# A minibinder against a GerMN domain-containing protein

The target was a GerMN domain-containing protein from a Sphingobacteriales bacterium.

Target sequence: MKKLFYIFTAISVLSCSNNADNNANEPVTNDTLAFGENAGDTLYFWNVNNEKSTRTKVLTDEVSNPNVQAIINGLNMVYPDILIRFSNITNDTLNVSIPQSEKLTQQIGTSGAAQFFATACVNLFEAHGINYIHFDFTAGDHAKPGIFSRQQFADIKEVK

Starting binder sequence: SEIEEFKEQIAALQRKLRSLMKKQRALLAQPPSEENEKEAMKTRRQFSGYFKQVVKVMEELRELEAAMAQ

Here is the predicted structure of the unmutated complex.
Amino acid sequence: MKKLFYIFTAISVLSCSNNADNNANEPVTNDTLAFGENAGDTLYFWNVNNEKSTRTKVLTDEVSNPNVQAIINGLNMVYPDILIRFSNITNDTLNVSIPQSEKLTQQIGTSGAAQFFATACVNLFEAHGINYIHFDFTAGDHAKPGIFSRQQFADIKEVK
Amino acid sequence: SEIEEFKEQIAALQRKLRSLMKKQRALLAQPPSEENEKEAMKTRRQFSGYFKQVVKVMEELRELEAAMAQ
């Protein structure tokens, strides 16, 4: 396996050179974003200050049953460098991943990571039927994968 | 009044944010491509900039209202 890996790496570089024609234009998709039929809407509800335990409505349009993907799309606009990808929902647990987590785990500090998770969870818990959110990503100095409950954010109070 | 000016500024920023959200929805509805992903990234960058502005103005309005309650 290790020998095949080295060989494939070298072939991969040469294949990129040899595929300079139309084959070199394969979709360069960030597989974190949901394009096409699965894209959904884009929604965002709460600016959260984790240090003060407050939330403020920023976009006040009412939605009676917010879709999880729509909220993920909104979060990805507020945090354009920390993209969240939908994985699945199992029972009342939403599973998401952060495929490129270096900014979250290494660059914004422990308080910045806590602020990110509070904002993400408070907005995602607007989706009905979700009581837990599991974030899967490569652990780093300031953040590791884990599960957050709706109850953990119950003390975040709305301010005007 | 100053309060009304802040409220109008917030409303204008909110309209811009909603417009960018609609643009992002339209971009994501298309098939994936390098061009679409680049435009979606630009749209997210623009949104993030206006988002920081609206949060700042909302905080300033809140501080002004608190000061006037003294």

Every structure here, and every gain, loss or tie, was computed rather than measured.

## The middle of helix 1

With L20K+M21F, the binder was predicted to bind more tightly. Position 20 only grazed the target's M77, before and after. M21 had lain against the target's T42, L43, Y44 and L59, whereas F21 met F35, L43 and M77, hydrophobic company that suits an aromatic ring. The binder also shifted, its S48 gaining hydrogen bonds to the target's backbone while its L28 and P32 left F35. Neither change could be credited alone, and both went forward in the new parent.

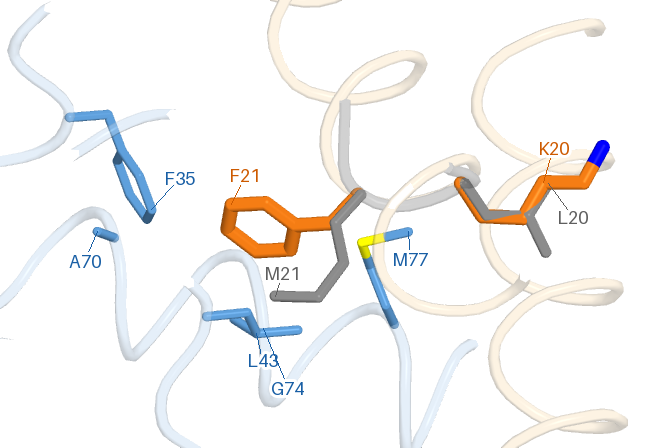
L20K+M21F near the target's F35, L43 and M77, with the old binder overlaid on the new pose, old side chains gray, new ones orange and target residues blue. Dashes in these pictures mark polar contacts in a single prediction; only those that persist from model to model count as bonds in the text.

According to the prediction, L17V+K20S made the binder far worse at holding the target. V17 still touched the target's L59, and S20 brushed M77 as the lysine had, but the binder's R44 and R45 lost packing on helix 2. The shorter valine may have filled its space poorly, though the serine could have contributed. The parent was kept.

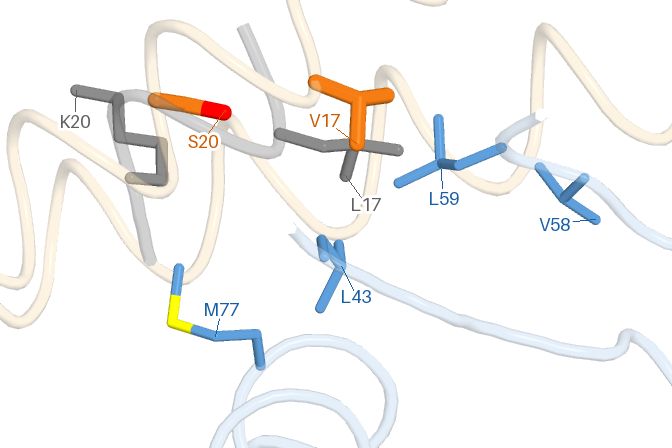
L17V+K20S with the target's L43, V58, L59 and M77.

## Helix 2 and the target's M77

R44F was a predicted loss for binding. The arginine had stretched along the target's N76, M77 and L83. The ring kept M77 and picked up P80, plus L4 and F8 near the target's N-terminus, but gave up N76 and L83, and the neighbouring binder R45 lost its salt bridge to the target's D81. This partly polar edge seemed to prefer a long, flexible side chain with a positive tip.

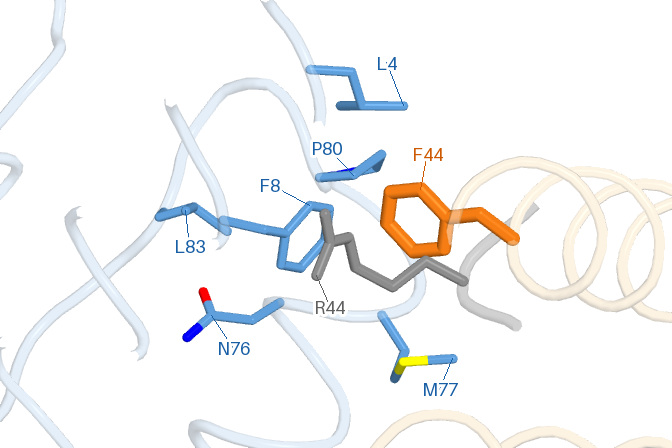
R44F among the target's L4, F8, N76, M77, P80 and L83.

Given F47L, the model expected greatly diminished binding. The binder's F47 had spanned the target's L43, M77 and V78, whereas leucine reached only M77. The pose moved, and the binder's R44 and R45 lost packing too. Hydrophobicity alone was evidently not enough, and the breadth of the ring probably helped seat helix 2.

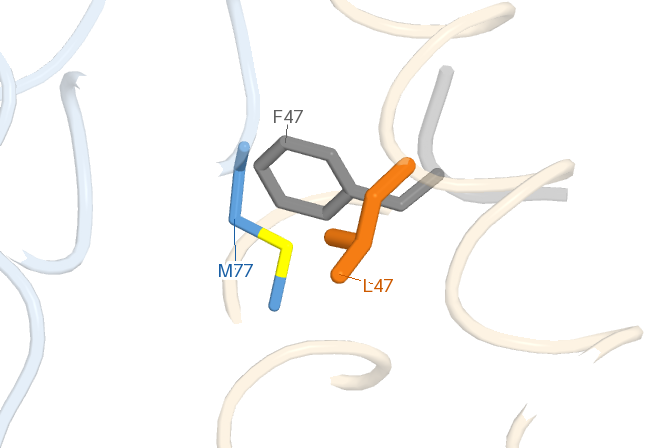
F47L beside the target's M77, with the old binder overlaid on the new pose.

## The rim and the hydrophobic centre

In the Q14E+P32G variant, the predicted hold on the target was about the same, and the parent stayed. Early in helix 1, Q14 had hydrogen-bonded to the backbone of the target's V58. Glutamate, which lacks the amide donor, lost that bond but still lay against L59. Position 32, in the binder's loop, made no lasting contact as either residue. The hydrogen bond therefore looked dispensable.

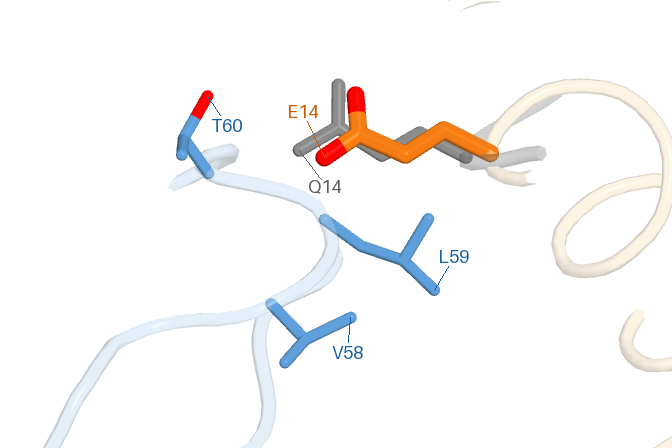
Q14E next to the target's V58, L59 and T60.

With F21Y+F47K, the binder appeared in the model to bind far less tightly. Both phenylalanines had rested on the target's L43 and M77, and the variant could not be placed reliably, so there were no new contacts to read. Burying a hydroxyl and a charge against that greasy patch would plausibly be costly, but their shares could not be separated.

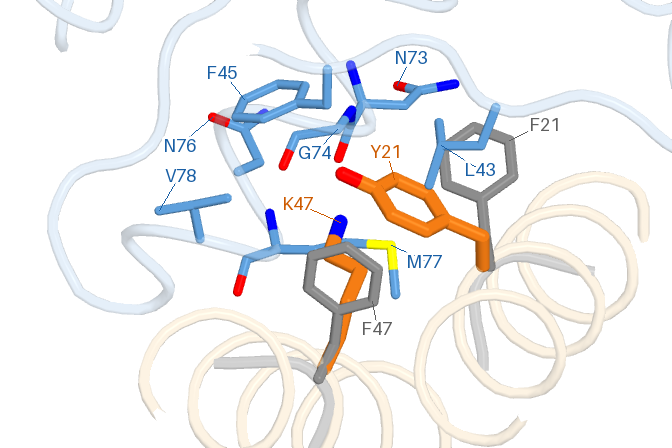
F21Y+F47K overlaid on the parent's pose, near the target's L43, F45, M77 and V78.

The prediction had F47M+V55I making the binder much worse at holding the target. Further along helix 2, I55 touched the target's N47 as valine had. Methionine, like leucine before it, kept M77 but missed L43 and V78, and in the shifted pose the binder's F51 left the target's N47. The resemblance to F47L pointed to the missing ring, without clearing V55I.

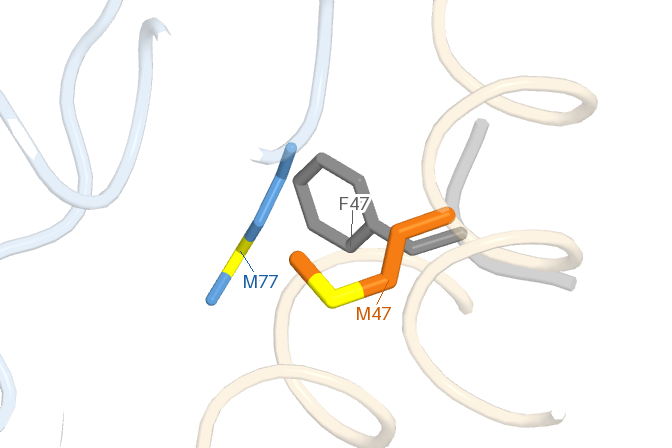
F47M beside the target's M77, with the old binder overlaid on the new pose.

## Along helix 1

L28I was computed to be binding-neutral and was not kept. At the far end of helix 1, L28 had only skimmed the target's N73. In a shifted pose, I28 and the binder's Q24 settled against the target's F35, while the binder's R44 lost N76 and its S48 lost a backbone hydrogen bond to M77. The gains and losses may simply have cancelled.

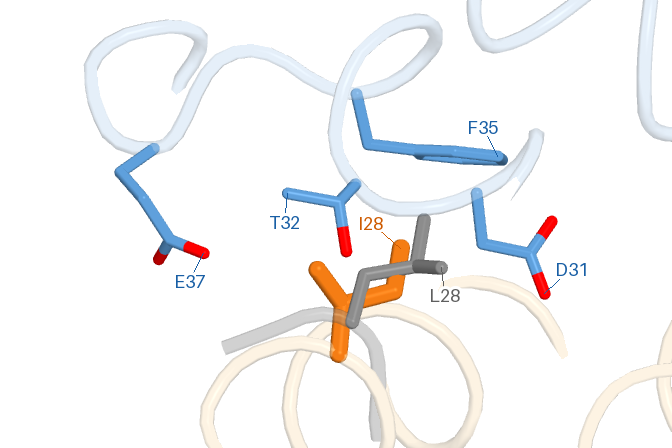
L28I near the target's D31, T32, F35 and E37, with the old binder overlaid on the new pose.

Given L17F, the model expected sharply reduced binding. Leucine had sat on the target's L59, and phenylalanine kept that contact and added V58, so the contacts did not explain the drop. Together with the earlier valine variant, it suggested a snug site sized for leucine.

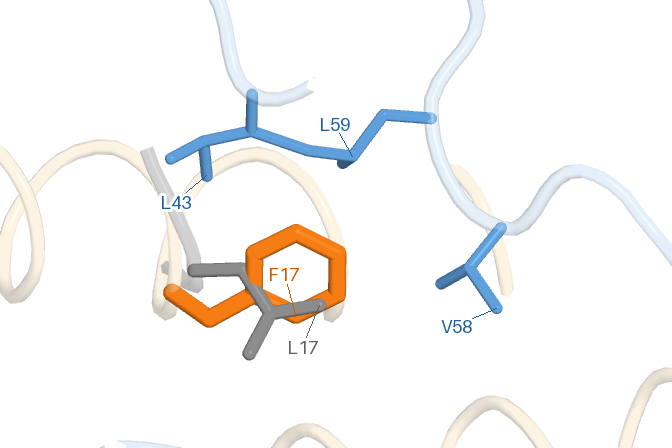
L17F against the target's L43, V58 and L59.

In the Q24Y variant, the binder's predicted hold was stronger. Glutamine had touched only the target's M77, whereas tyrosine lay across both M77 and N73 on the same target helix. A flat ring with a polar tip is a good match for a methionine flanked by an asparagine, and the wider coverage probably supplied the gain. This variant became the parent, carrying L20K+M21F+Q24Y.

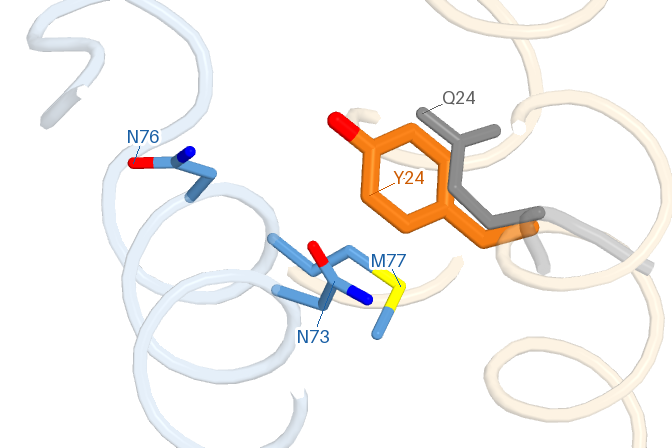
Q24Y with the target's N73, N76 and M77.

With A12D, the binder was predicted to bind about as tightly as before. Neither alanine nor aspartate made a persistent contact with the target, so the added charge presumably faced solvent. The change was not carried forward.

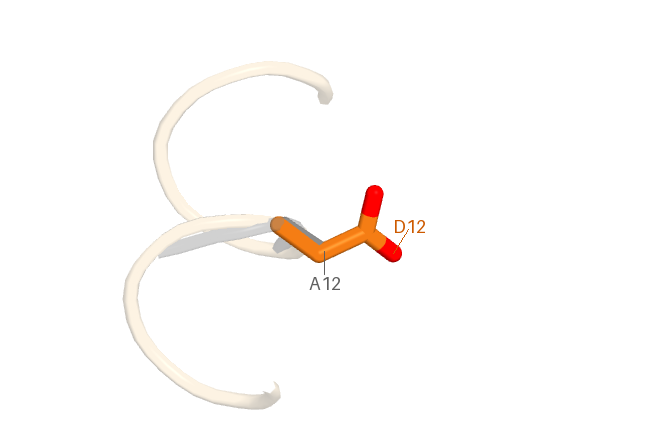
A12D, with the old binder overlaid on the new pose and no target residue close enough to draw.

## Contacts with the target's backbone

According to the prediction, Q14R+S48N left the binder no better or worse at holding the target. R14 kept glutamine's contacts with the target's V58 and L59 and added a hydrogen bond to the K57 backbone. On helix 2, N48 retained serine's bond to the target's V78 backbone and its packing on P80, but the main-chain bond to M77 went. The pose shifted, and the binder's R45 let go of P80 and D81. The parent stood.

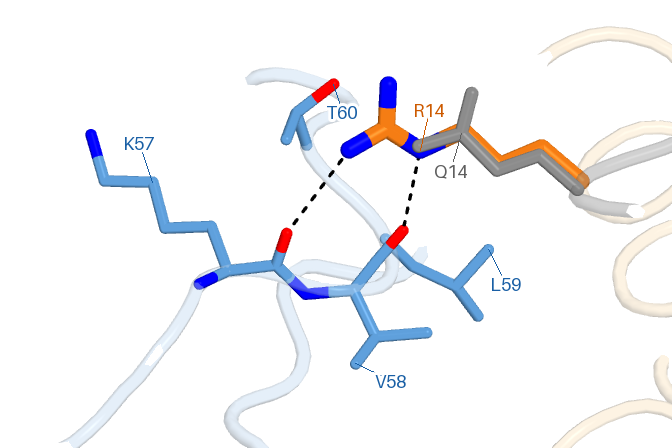
Q14R from the paired variant, with the target's K57, V58, L59 and T60.

Q14R alone was also neutral for predicted binding and was set aside. Arginine again bonded to the backbone of the target's K57 and V58, this time without glutamine's packing on L59. With glutamate tolerated as well, neither charge nor hydrogen bonding seemed to count for much at this position.

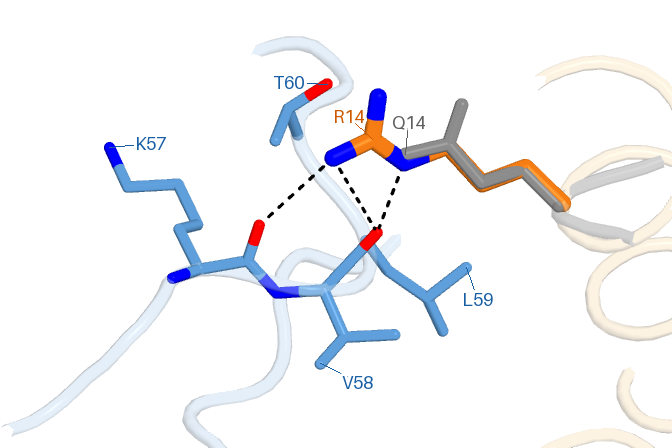
Q14R alone, with the target's K57, V58, L59 and T60.

Given L28E+S48M, the model expected weaker binding. E28 lost even leucine's slight touch on the target's N73. M48 leaned on the target's V78 but gave up serine's P80 packing and the hydrogen bonds to M77 and V78. As the pose moved, the binder's Y24 left N73 and its R44 left N76 and L83. Losing the polar anchor at 48 was a plausible cause, though L28E could have shared the blame.

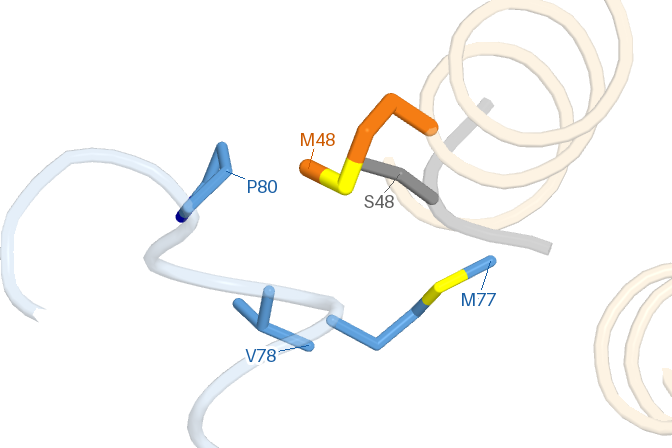
S48M beside the target's M77, V78 and P80.

In the S48N variant, the predicted hold was essentially unchanged, so serine stayed. Asparagine again preserved the bond to the target's V78 backbone and the packing on P80, while the main-chain bond to M77 disappeared. A compact polar residue able to reach the V78 backbone seemed sufficient.

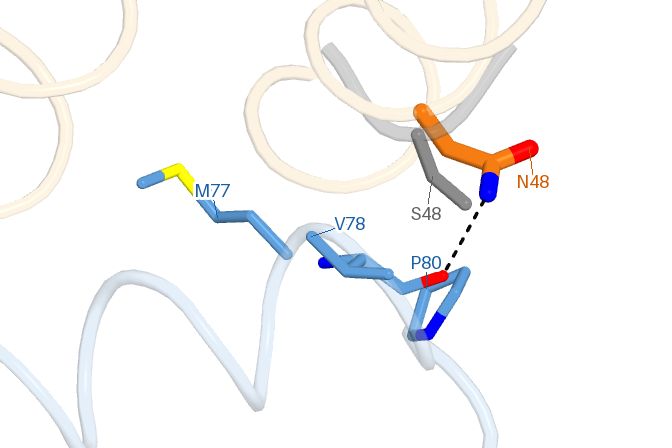
S48N beside the target's M77, V78 and P80.

With S48R+V55L, the binder appeared in the model to bind much less tightly. R48 still touched the target's P80, but both hydrogen bonds to the target's backbone were gone. L55 met the target's N47 as valine had, while the binder's R45 and R62 lost packing. Arginine was probably too long for so close an approach, although V55L was never tested alone.

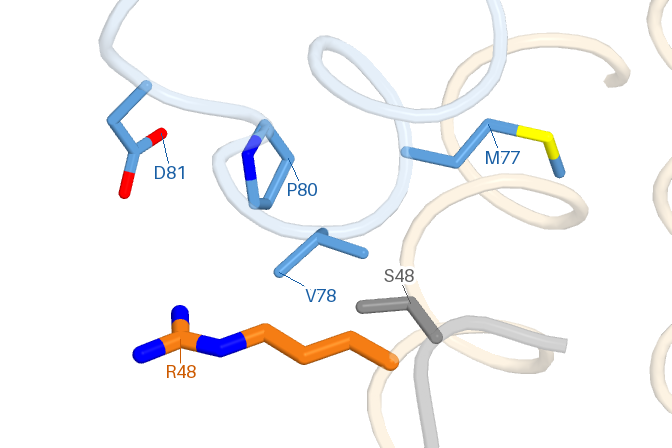
S48R with the target's M77, V78, P80 and D81.

## Around the target's P80 and D41

The prediction showed R44E+F47M making the binder far worse at holding the target. In the parent, the binder's R44 lay along the target's N76, M77, P80 and L83 and bonded to the P80 backbone, while its F47 rested on M77. The variant found no dependable binding position. Glutamate cannot donate that bond and would bring negative charge near the target's D81, but F47M had already featured in a large loss, so either change could have been responsible.

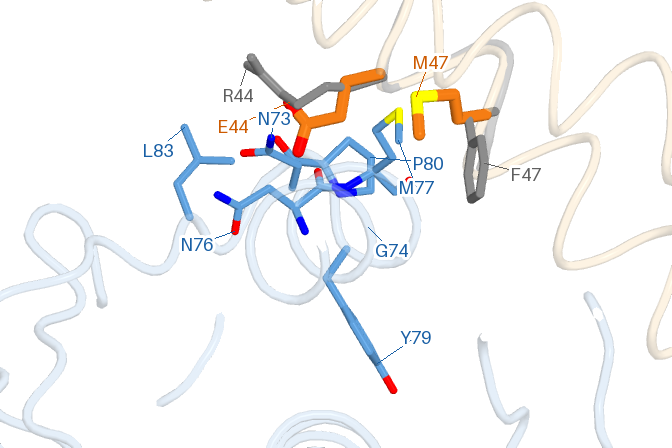
R44E+F47M overlaid on the parent's pose, near the target's N76, M77, P80 and L83.

K22E+R45N came out binding-neutral in the prediction and was not adopted. The binder's K22 and R45 had formed salt bridges with the target's D41 and D81 respectively. Both bridges went, leaving E22 just brushing D41 and N45 just brushing P80. These ion pairs were probably exposed enough that water could replace them at little cost.

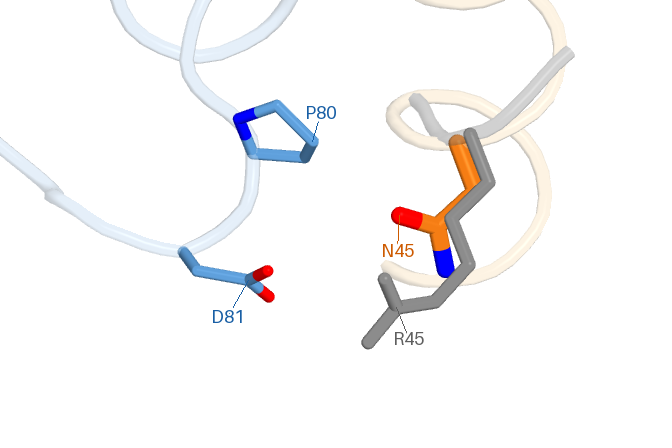
R45N next to the target's P80 and D81.

## What the target wants

The best design overall carried L20K+M21F+Q24Y. It was predicted to bind better than the starting binder, with a confidently modelled interface.

Final binder sequence: SEIEEFKEQIAALQRKLRSKFKKYRALLAQPPSEENEKEAMKTRRQFSGYFKQVVKVMEELRELEAAMAQ

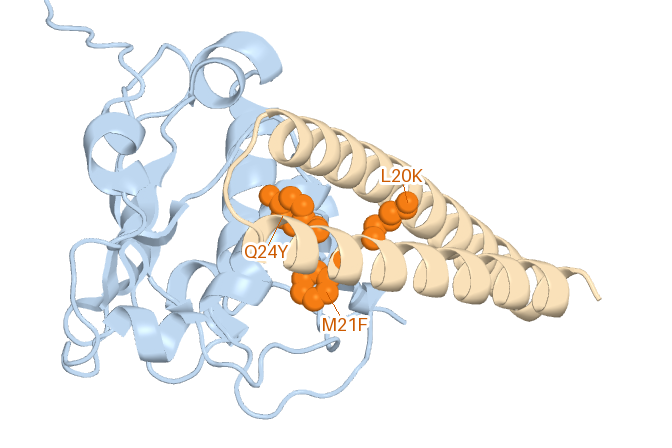
The final complex, with the target pale blue, the binder pale orange and side chains that differ from the start as orange spheres.

The predictions favor aromatic cover for the target's M77 and its neighbours: tyrosine at binder position 24, phenylalanine at 47 and, with the caveat that it arrived alongside K20, phenylalanine at 21. They also favor leucine at 17 against the target's L59, arginine at 44 along N76, P80 and L83, and a small polar residue, serine or asparagine, at 48 to bond to the V78 backbone. The binder's F51, M58 and R62 extended the interface but were never varied, and its V55 was changed only in pairs that lost predicted binding.

On the same evidence, one would avoid giving up the ring at 47, resizing 17, replacing the arginine at 44, or putting a long side chain at 48. Binder positions 12, 14, 22, 32 and 45 tolerated the changes tried, and adding a hydrogen bond or removing salt bridges at the rim made little predicted difference.